The target was a cupin type-2 domain-containing protein from Gammaproteobacteria, possibly just one domain of it.

Target sequence: MIKTRIIETAIDENGNSYIFLDKEQTGWDLPGHTITDLFFSEQCPPDMLATNHEMEDKNFNLKPNQLRFFRSDIFPTKPVYDKLPSDEKPKDFKTLFYHSTTTVDYVMVTRGEIVMIVADKKVTLKAGDVVIQRGAAHAWHNYTNEVATIMGVMIGVELPKQFKRIDTVQPD

Starting minibinder: MFEYTKEEAMLLFLLVYLEDRPELYEQVKKMREEARKIKDLEKRREAIRKFLKKFFKENNFYYP

Modelled complex:
Amino acid sequence: MIKTRIIETAIDENGNSYIFLDKEQTGWDLPGHTITDLFFSEQCPPDMLATNHEMEDKNFNLKPNQLRFFRSDIFPTKPVYDKLPSDEKPKDFKTLFYHSTTTVDYVMVTRGEIVMIVADKKVTLKAGDVVIQRGAAHAWHNYTNEVATIMGVMIGVELPKQFKRIDTVQPD
Amino acid sequence: MFEYTKEEAMLLFLLVYLEDRPELYEQVKKMREEARKIKDLEKRREAIRKFLKKFFKENNFYYP
């Protein structure tokens, strides 16, 4: 079970610094992924004095000006490939989990190695590498035998007319 | 050579990661077995997609 220590600092009514919370956040388990919500704001800019940053809706498609800070632990895709008979391997496995969100995302790989797929391009990323997603559809694939971690901030935005909604189960 | 769609790949992905949750595993396994009987590719994809939308909603599996 993946757990993340979260420390949130604040100022009091006199402007003095304090530690508002120090907690261990348990990840939310999905098949092949664990998502940890770190911070949520109903607005951009966030209210410096707000004390409730709980996210009610787990939807990755944010409303304009909502902000979500998250950790995603992405489990290996390799075991799926290894279980397929050689004559049943998919022609285009790259589209698994291919999606867009109604957001601009600021993402860092913090552990392991992950492959990002955008259109017909594959980009291999290591810890310390950064991705900025400006509405592009993409997939994350972990071709290693170990968990990879990405951390990021998603900000809901007004959508340009050319934005295409693509979800994990939508037709290509 | 048999070619998988992304919908079929998703079923196999779920079978790998649901081995410790027998009731869910069996639902996915049954769907995969039934989908493989559908010869028309687009009908097969639609059947799997309909299953996945319901399955994710019922189990609070909120993928993007």

All structures and binding changes here are computed predictions, not experimental observations.

The first variant put aspartate in place of Glu3, a binder loop residue that grazed target Lys91. Predicted binding was probably just as tight. Asp3 formed a salt bridge with Lys91, but binder Tyr4 and Val16 lost contacts, which may have cancelled the gain. The edit was dropped.

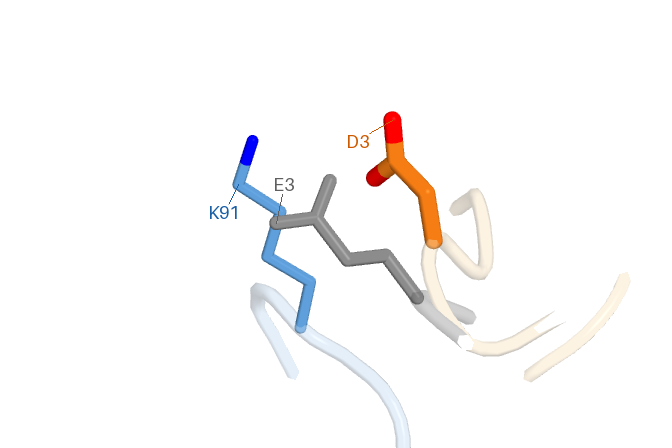
Aspartate in place of Glu3 near target Lys91, with the old side chain gray, the new one orange and target residues blue. In every panel, a dashed line is a polar contact in that particular model; the description keeps to bonds found in a majority of the models.

Next came tryptophan in place of Tyr4, a binder loop residue that lay against target Leu84, Glu88, Lys89 and Pro90 and hydrogen-bonded to Glu88. With this edit, the modelled interaction was preserved. Trp4 still met Leu84 and Pro90 and bonded to the Glu88 backbone, so either ring seemed to suit the site. Tyr4 stayed.

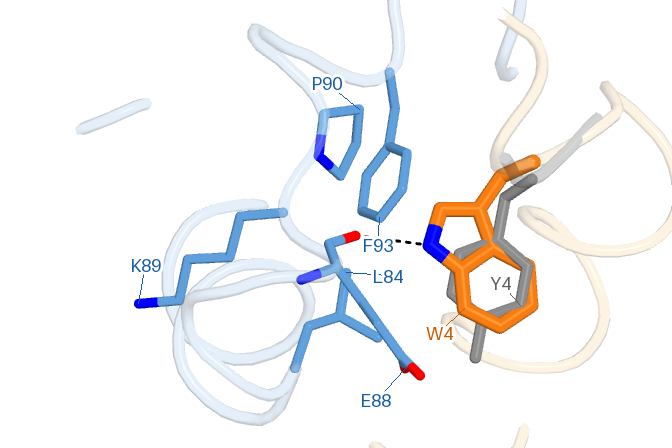
Tryptophan in place of Tyr4, beside target Leu84, Glu88 and Pro90.

One variant combined tyrosine in place of Met10, which rested on target Leu96 and Phe97 from the binder's first helix, with tyrosine in place of Arg36, a second-helix residue salt-bridged to target Glu88. The pair was expected to weaken the complex greatly and was discarded. No reliable binding pose emerged. A rigid ring might not fit where flexible methionine did, and tyrosine lacks arginine's charge, but neither edit was tested alone.

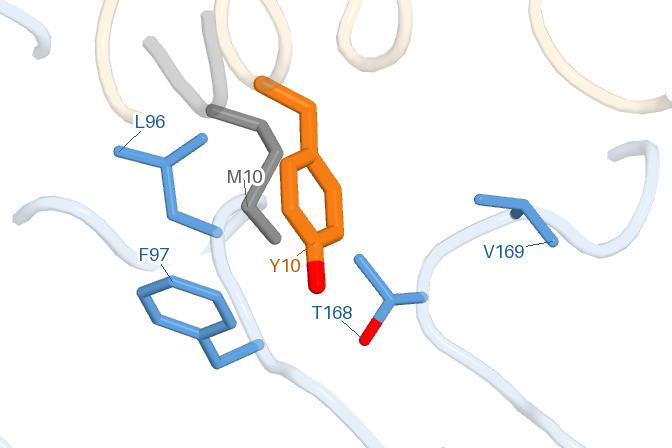
Tyrosine in place of Met10, near target Leu96 and Phe97.

Proline in place of Phe13 changed a first-helix residue nestled among target Pro31, Gly32, Val80, Leu96 and Phe97. It probably left the binder binding far less tightly in the model, and was rejected. The binder could not be placed with confidence. Proline likely both emptied a hydrophobic site and disrupted the middle of the helix.

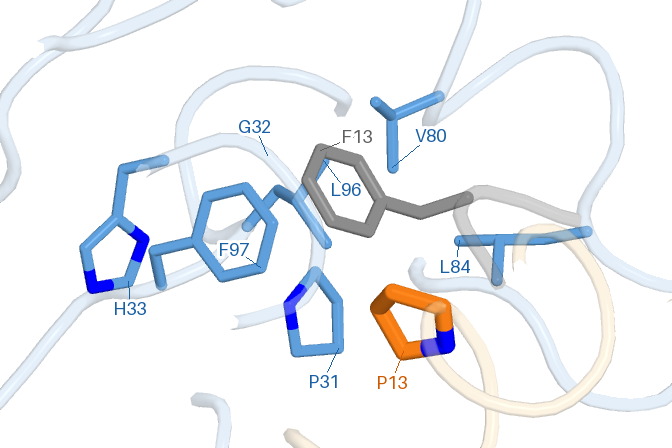
Proline in place of Phe13, among target Pro31, Val80, Leu96 and Phe97.

Lysine in place of Arg36 altered the binder's salt-bridge partner for target Glu88. Once it was made, the predicted interaction was strengthened, and this became the best design so far. Lys36 kept the bridge, while binder Tyr4 lost touch with target Leu84. The contacts did not explain the gain.

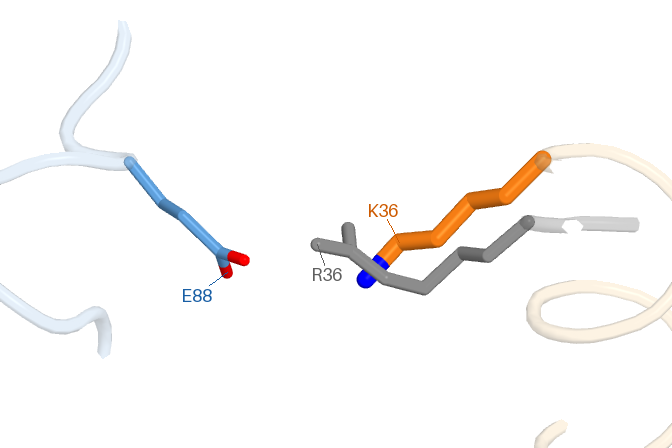
Lysine in place of Arg36, beside target Glu88.

Leucine in place of Lys53 changed a residue of the binder's third helix that touched target Val169. This edit was expected to weaken the complex severely and was not kept. Leu53 met Pro171 instead, the binder shifted, and its Glu19 lost a salt bridge to target Lys83. Leucine may have favored a poorer placement against the target's acidic tail.

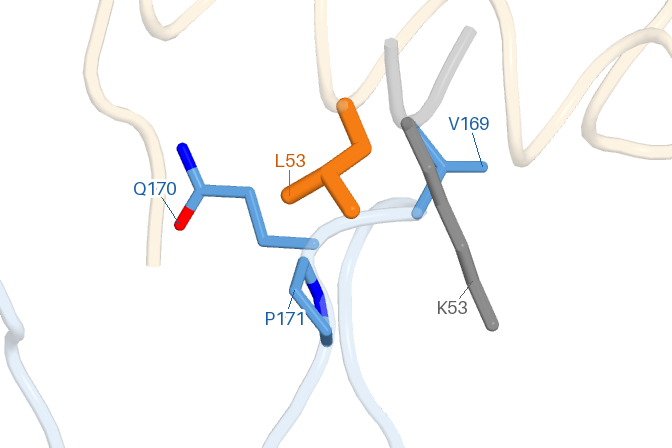
Leucine in place of Lys53, near target Val169 and Pro171.

Another variant paired lysine in place of Phe2, a binder loop residue lying on target Glu88, with leucine in place of Ala9, which touched target Phe93 and Leu96 from the first helix. Predicted binding was probably tighter, and both edits entered the best design so far. Lys2 made backbone-to-backbone hydrogen bonds with target Lys89 and Lys91, Leu9 met Pro90 and Phe93, and binder Glu3 gained a salt bridge to Lys91. A better-seated loop and fuller hydrophobic packing could each have helped.

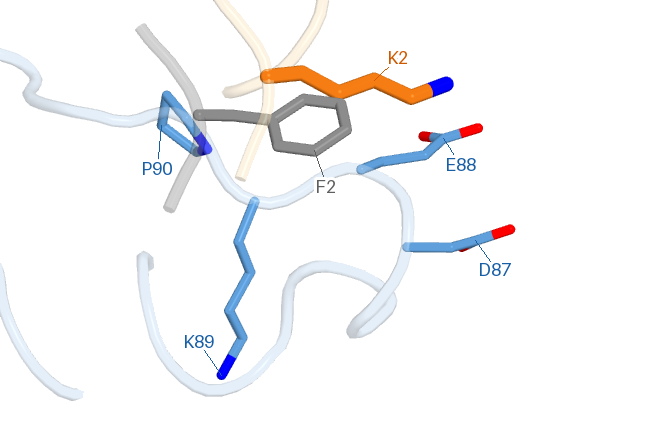
Lysine in place of Phe2, alongside target Glu88, Lys89 and Pro90.

The next variant had histidine in place of Glu3, serine in place of Tyr17, histidine in place of Phe61 and methionine in place of Tyr63. Binder Glu3 had paired with target Lys91, and the aromatic residues had gathered around target Pro31, with Tyr63 bonding to its backbone. Once these edits were made, the computed interaction was badly undermined, and all were dropped. No trustworthy pose was found. Stripping the hydrophobic rings from around Pro31 was a plausible cause, though no edit was isolated.

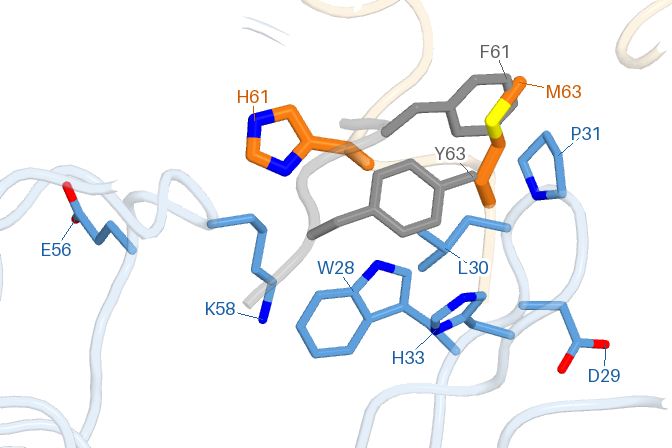
Methionine in place of Tyr63 and histidine in place of Phe61, laid onto the earlier design's pose near target Leu30, Pro31 and His33.

Proline in place of Lys6 changed a residue near the start of the binder's first helix that touched target Thr95. It was expected to leave the complex about as strong, and was not adopted. Pro6 touched Thr95 and Thr168. A helix's first turn often accepts proline, which may explain the tolerance.

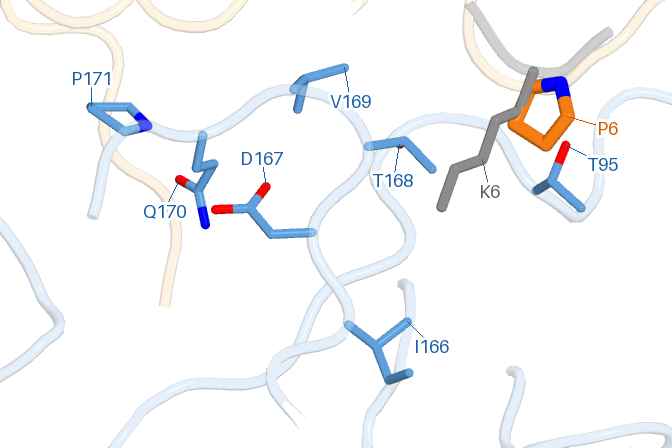
Proline in place of Lys6, near target Thr95 and Thr168.

Proline in place of Lys6 then returned with glycine in place of Met1, alanine in place of Leu41 and lysine in place of Asn60. Binder Lys6 had touched target Thr95, Met1 had covered Lys89 to Lys91, Asn60 had brushed Trp28, and Leu41 had no lasting target contact. The binder probably bound more tightly in the prediction, and all these edits joined the best design so far. Pro6 stayed on Thr95, while Gly1, Ala41 and Lys60 made little or no contact. Elsewhere, binder Leu12 reached target Glu88, Arg49 formed a salt bridge with Asp167, and Leu52 moved from Val169 to Thr168. The benefit may have been indirect, and proline alone had not produced it.

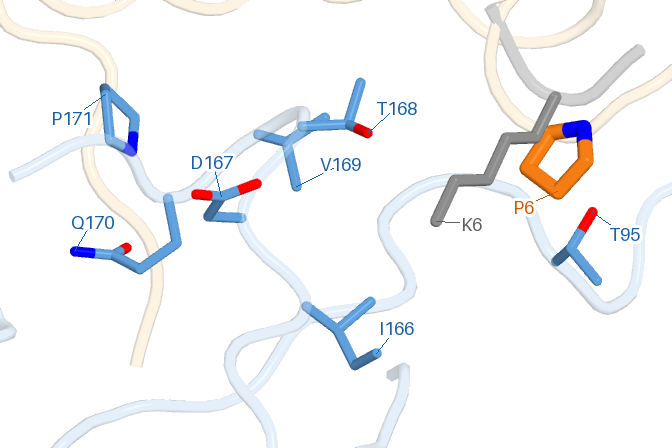
Proline in place of Lys6, with target Thr95 and Asp167 to Pro171.

A further variant carried glutamine in place of Glu3, arginine in place of Tyr17, lysine in place of Glu19 and glutamine in place of Lys60. The binder's glutamates had paired with target Lys91 and Lys83, Tyr17 had covered Pro31, Gly32, Val80 and Phe97, and Lys60 had skimmed Trp28 and Leu30. With these edits, the predicted interaction was undermined, and none was retained. Both salt bridges vanished, Gln60 remained peripheral, and Arg17 bonded to the target's Pro76 backbone but missed Phe97. Losing negative charge opposite the target's lysines likely contributed.

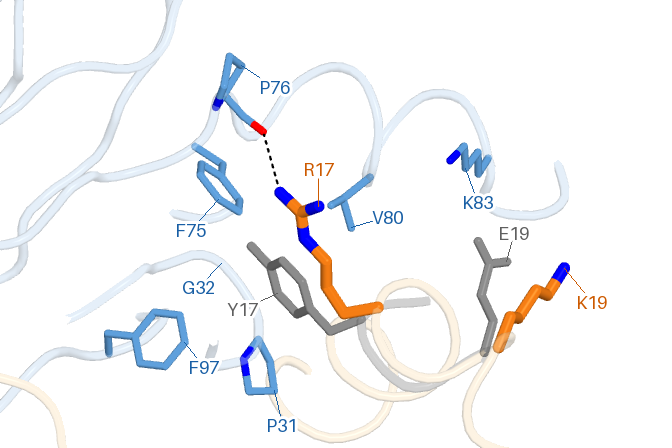
Arginine in place of Tyr17 and lysine in place of Glu19, near target Pro31, Val80 and Lys83.

Tyrosine in place of Lys53 changed a binder residue that by now touched target Thr168 and formed a salt bridge with Asp167. The complex was expected to be essentially as strong, so Lys53 stayed. Tyr53 lay against Asp167 and Pro171 and hydrogen-bonded to the Asp172 backbone. That polar contact, which a leucine side chain cannot offer, may have made up for the bridge.

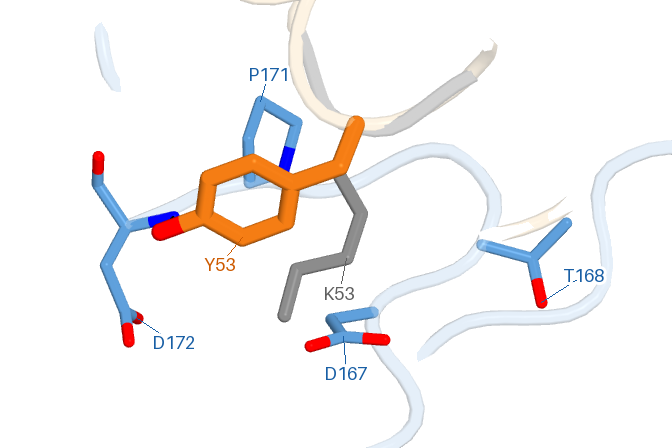
Tyrosine in place of Lys53, near target Asp167, Pro171 and Asp172.

Alanine in place of Tyr17 came with tryptophan in place of Arg32, asparagine in place of Lys60 and isoleucine in place of Pro64. Binder Tyr17 had covered the target's Pro31 patch, Arg32 had paired with Glu88, and Lys60 had been peripheral. The terminal Pro64 had sat against target Ile35, Phe60 and Phe70, its backbone bonded to His99, His138 and Trp140. Modelled binding was probably looser, and the variant was set aside. Ala17 reached only Pro31, Trp32 touched Glu88 without a salt bridge, and Asn60 met Trp28. Ile64 gained Met154 but kept only the hydrogen bond to Trp140. Any of these losses could have mattered.

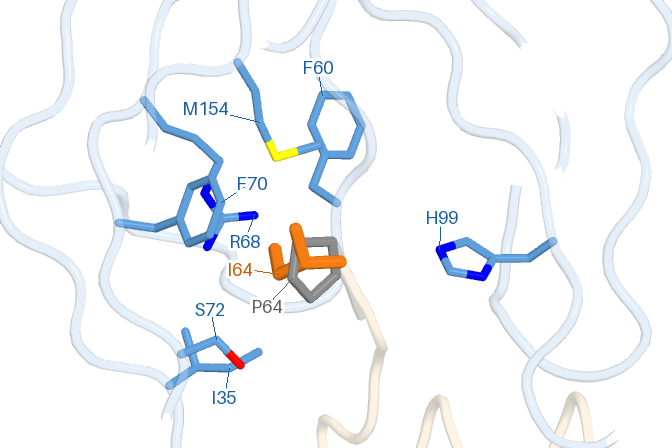
Isoleucine in place of Pro64, among target Ile35, Phe70, His99 and Met154.

Alanine in place of Lys2 was paired with asparagine in place of Leu12. Binder Lys2 had bonded through its backbone to target Lys89 and Lys91, and first-helix Leu12 had leaned on Leu84 and Glu88. Once both were made, the predicted interaction was weakened, and neither was kept. Ala2 preserved the backbone bonds, whereas Asn12 hardly reached its neighbors. This suggested, without proving it, that the cost lay in a polar residue facing Leu84.

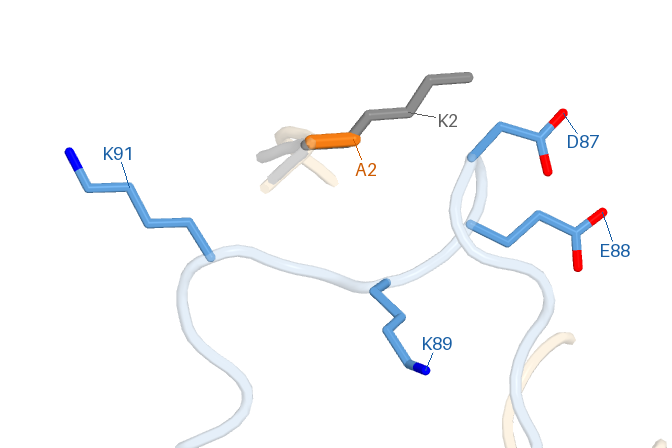
Alanine in place of Lys2, alongside target Lys89 and Lys91.

Isoleucine in place of Tyr63 changed a binder loop residue that met target Leu30, His33 and Phe97 and hydrogen-bonded to the Pro31 backbone. The edit was expected to weaken the complex and was dropped. Ile63 touched Phe97, His99 and Val169 but lost Leu30, His33 and the Pro31 bond. The site apparently needed tyrosine's reach and hydroxyl.

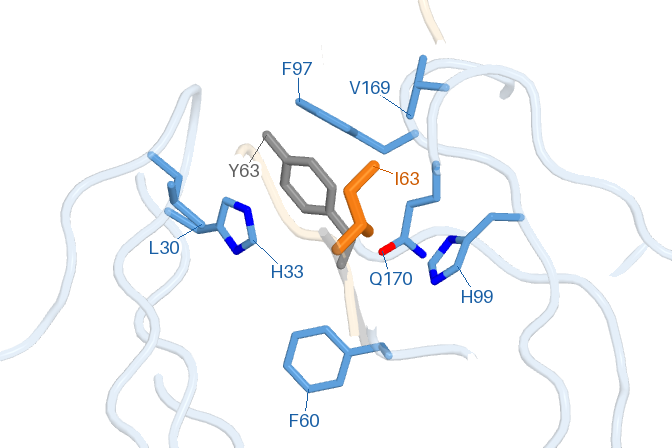
Isoleucine in place of Tyr63, among target Leu30, His33, Phe97 and His99.

Methionine in place of Phe56 altered a residue of the binder's third helix that rested on target Val169 and Pro171. Computed binding was probably about as tight, and Phe56 stayed. Met56 kept the same partners, suggesting that hydrophobic bulk mattered more here than a ring.

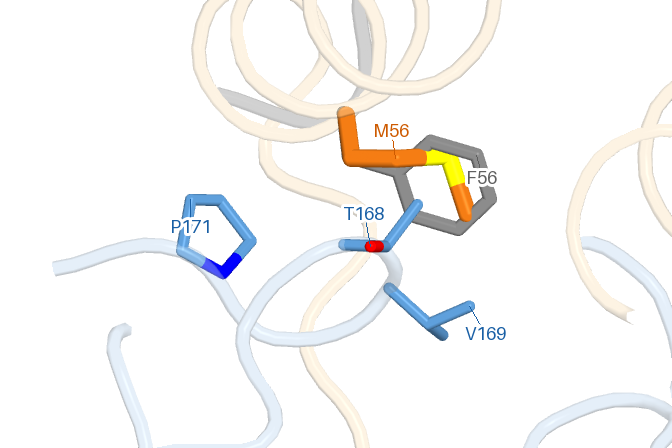
Methionine in place of Phe56, against target Val169 and Pro171.

Arginine in place of Lys60 changed a binder loop residue that skimmed target Trp28 and Leu30. After this edit, the predicted interaction was much as in the best design so far, which was retained. Arg60 touched target Lys58 and bonded to the Glu56 backbone, contacts perhaps too exposed to add much.

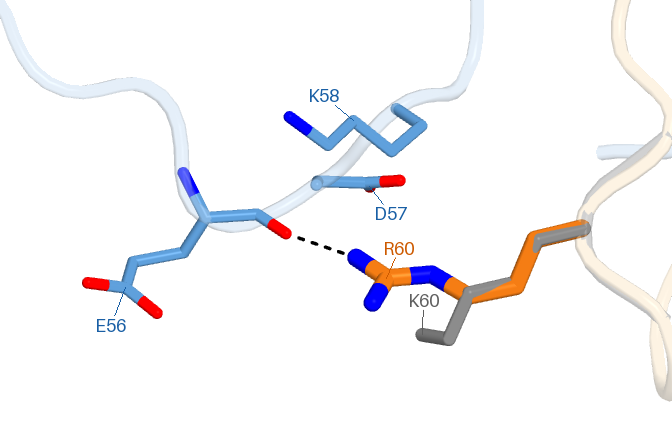
Arginine in place of Lys60, near target Glu56 and Lys58.

Histidine in place of Leu12 was combined with leucine in place of Phe13, isoleucine in place of Leu18 and lysine in place of Leu52. Binder Leu12 had met target Leu84 and Glu88, and Phe13 had sat among Val80, Tyr81, Leu84, Pro90, Phe93 and Leu96. Leu18 had grazed target Pro31, and Leu52 had touched Thr168. The set was expected to weaken the complex sharply and was rejected. His12 kept Leu84 and bonded to Glu88, but Leu13 lost Tyr81, Pro90 and Phe93. Ile18 and Lys52 made little or no contact, and binder Lys53 lost its bridge to Asp167. An underfilled site at position 13 was a likely contributor, though not isolated.

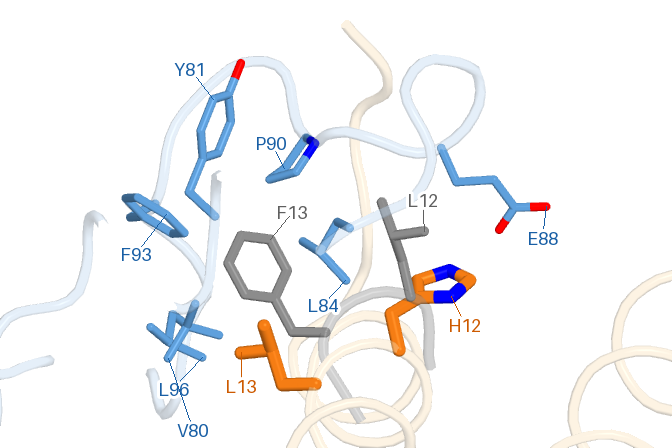
Leucine in place of Phe13 and histidine in place of Leu12, near target Tyr81, Leu84, Pro90 and Phe93.

The best design overall carried Gly1, Lys2, Pro6, Leu9, Lys36, Ala41 and Lys60. It was predicted to bind far better than the start, with a confidently modelled interface.

Final sequence: GKEYTPEELMLLFLLVYLEDRPELYEQVKKMREEAKKIKDAEKRREAIRKFLKKFFKENKFYYP

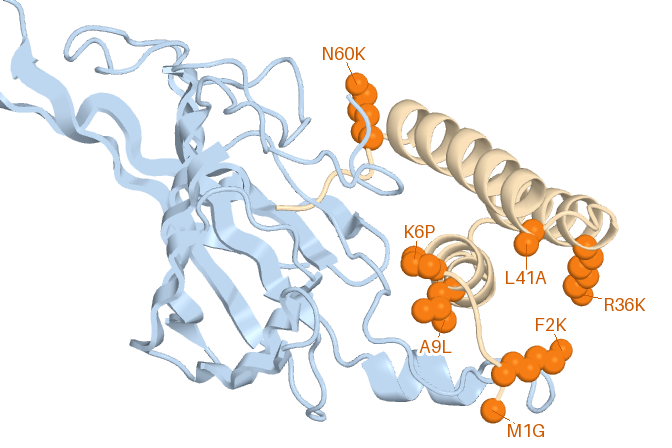
The whole final complex, with the target pale blue, the binder pale orange and side chains that differ from the start as orange spheres.

The predictions favored a hydrophobic face on the binder's first helix, with Leu9, Met10, Leu12, Phe13 and Tyr17 covering target Pro31, Val80, Leu84, Pro90, Phe93, Leu96 and Phe97. At the binder's C-terminus, they favored Tyr63 bonding to target Pro31, and Pro64 tucked against Ile35, Phe60 and Phe70 with its backbone bonds intact. Around these, the favored design set Glu3 and Glu19 opposite target Lys91 and Lys83, and Arg32, Arg49 and Lys53 opposite target Glu88 and Asp167. Lysine was preferred to arginine at position 36 for unclear reasons.

There was latitude for another aromatic residue at binder position 4, methionine at 56, tyrosine at 53 and arginine at 60. The predictions argued against proline at 13, leucine at 53 and isoleucine at 63. Less certainly, since the edits came in groups, they disfavored shrinking the rings at 13 and 17, making position 12 polar, or removing the charges that paired with the target.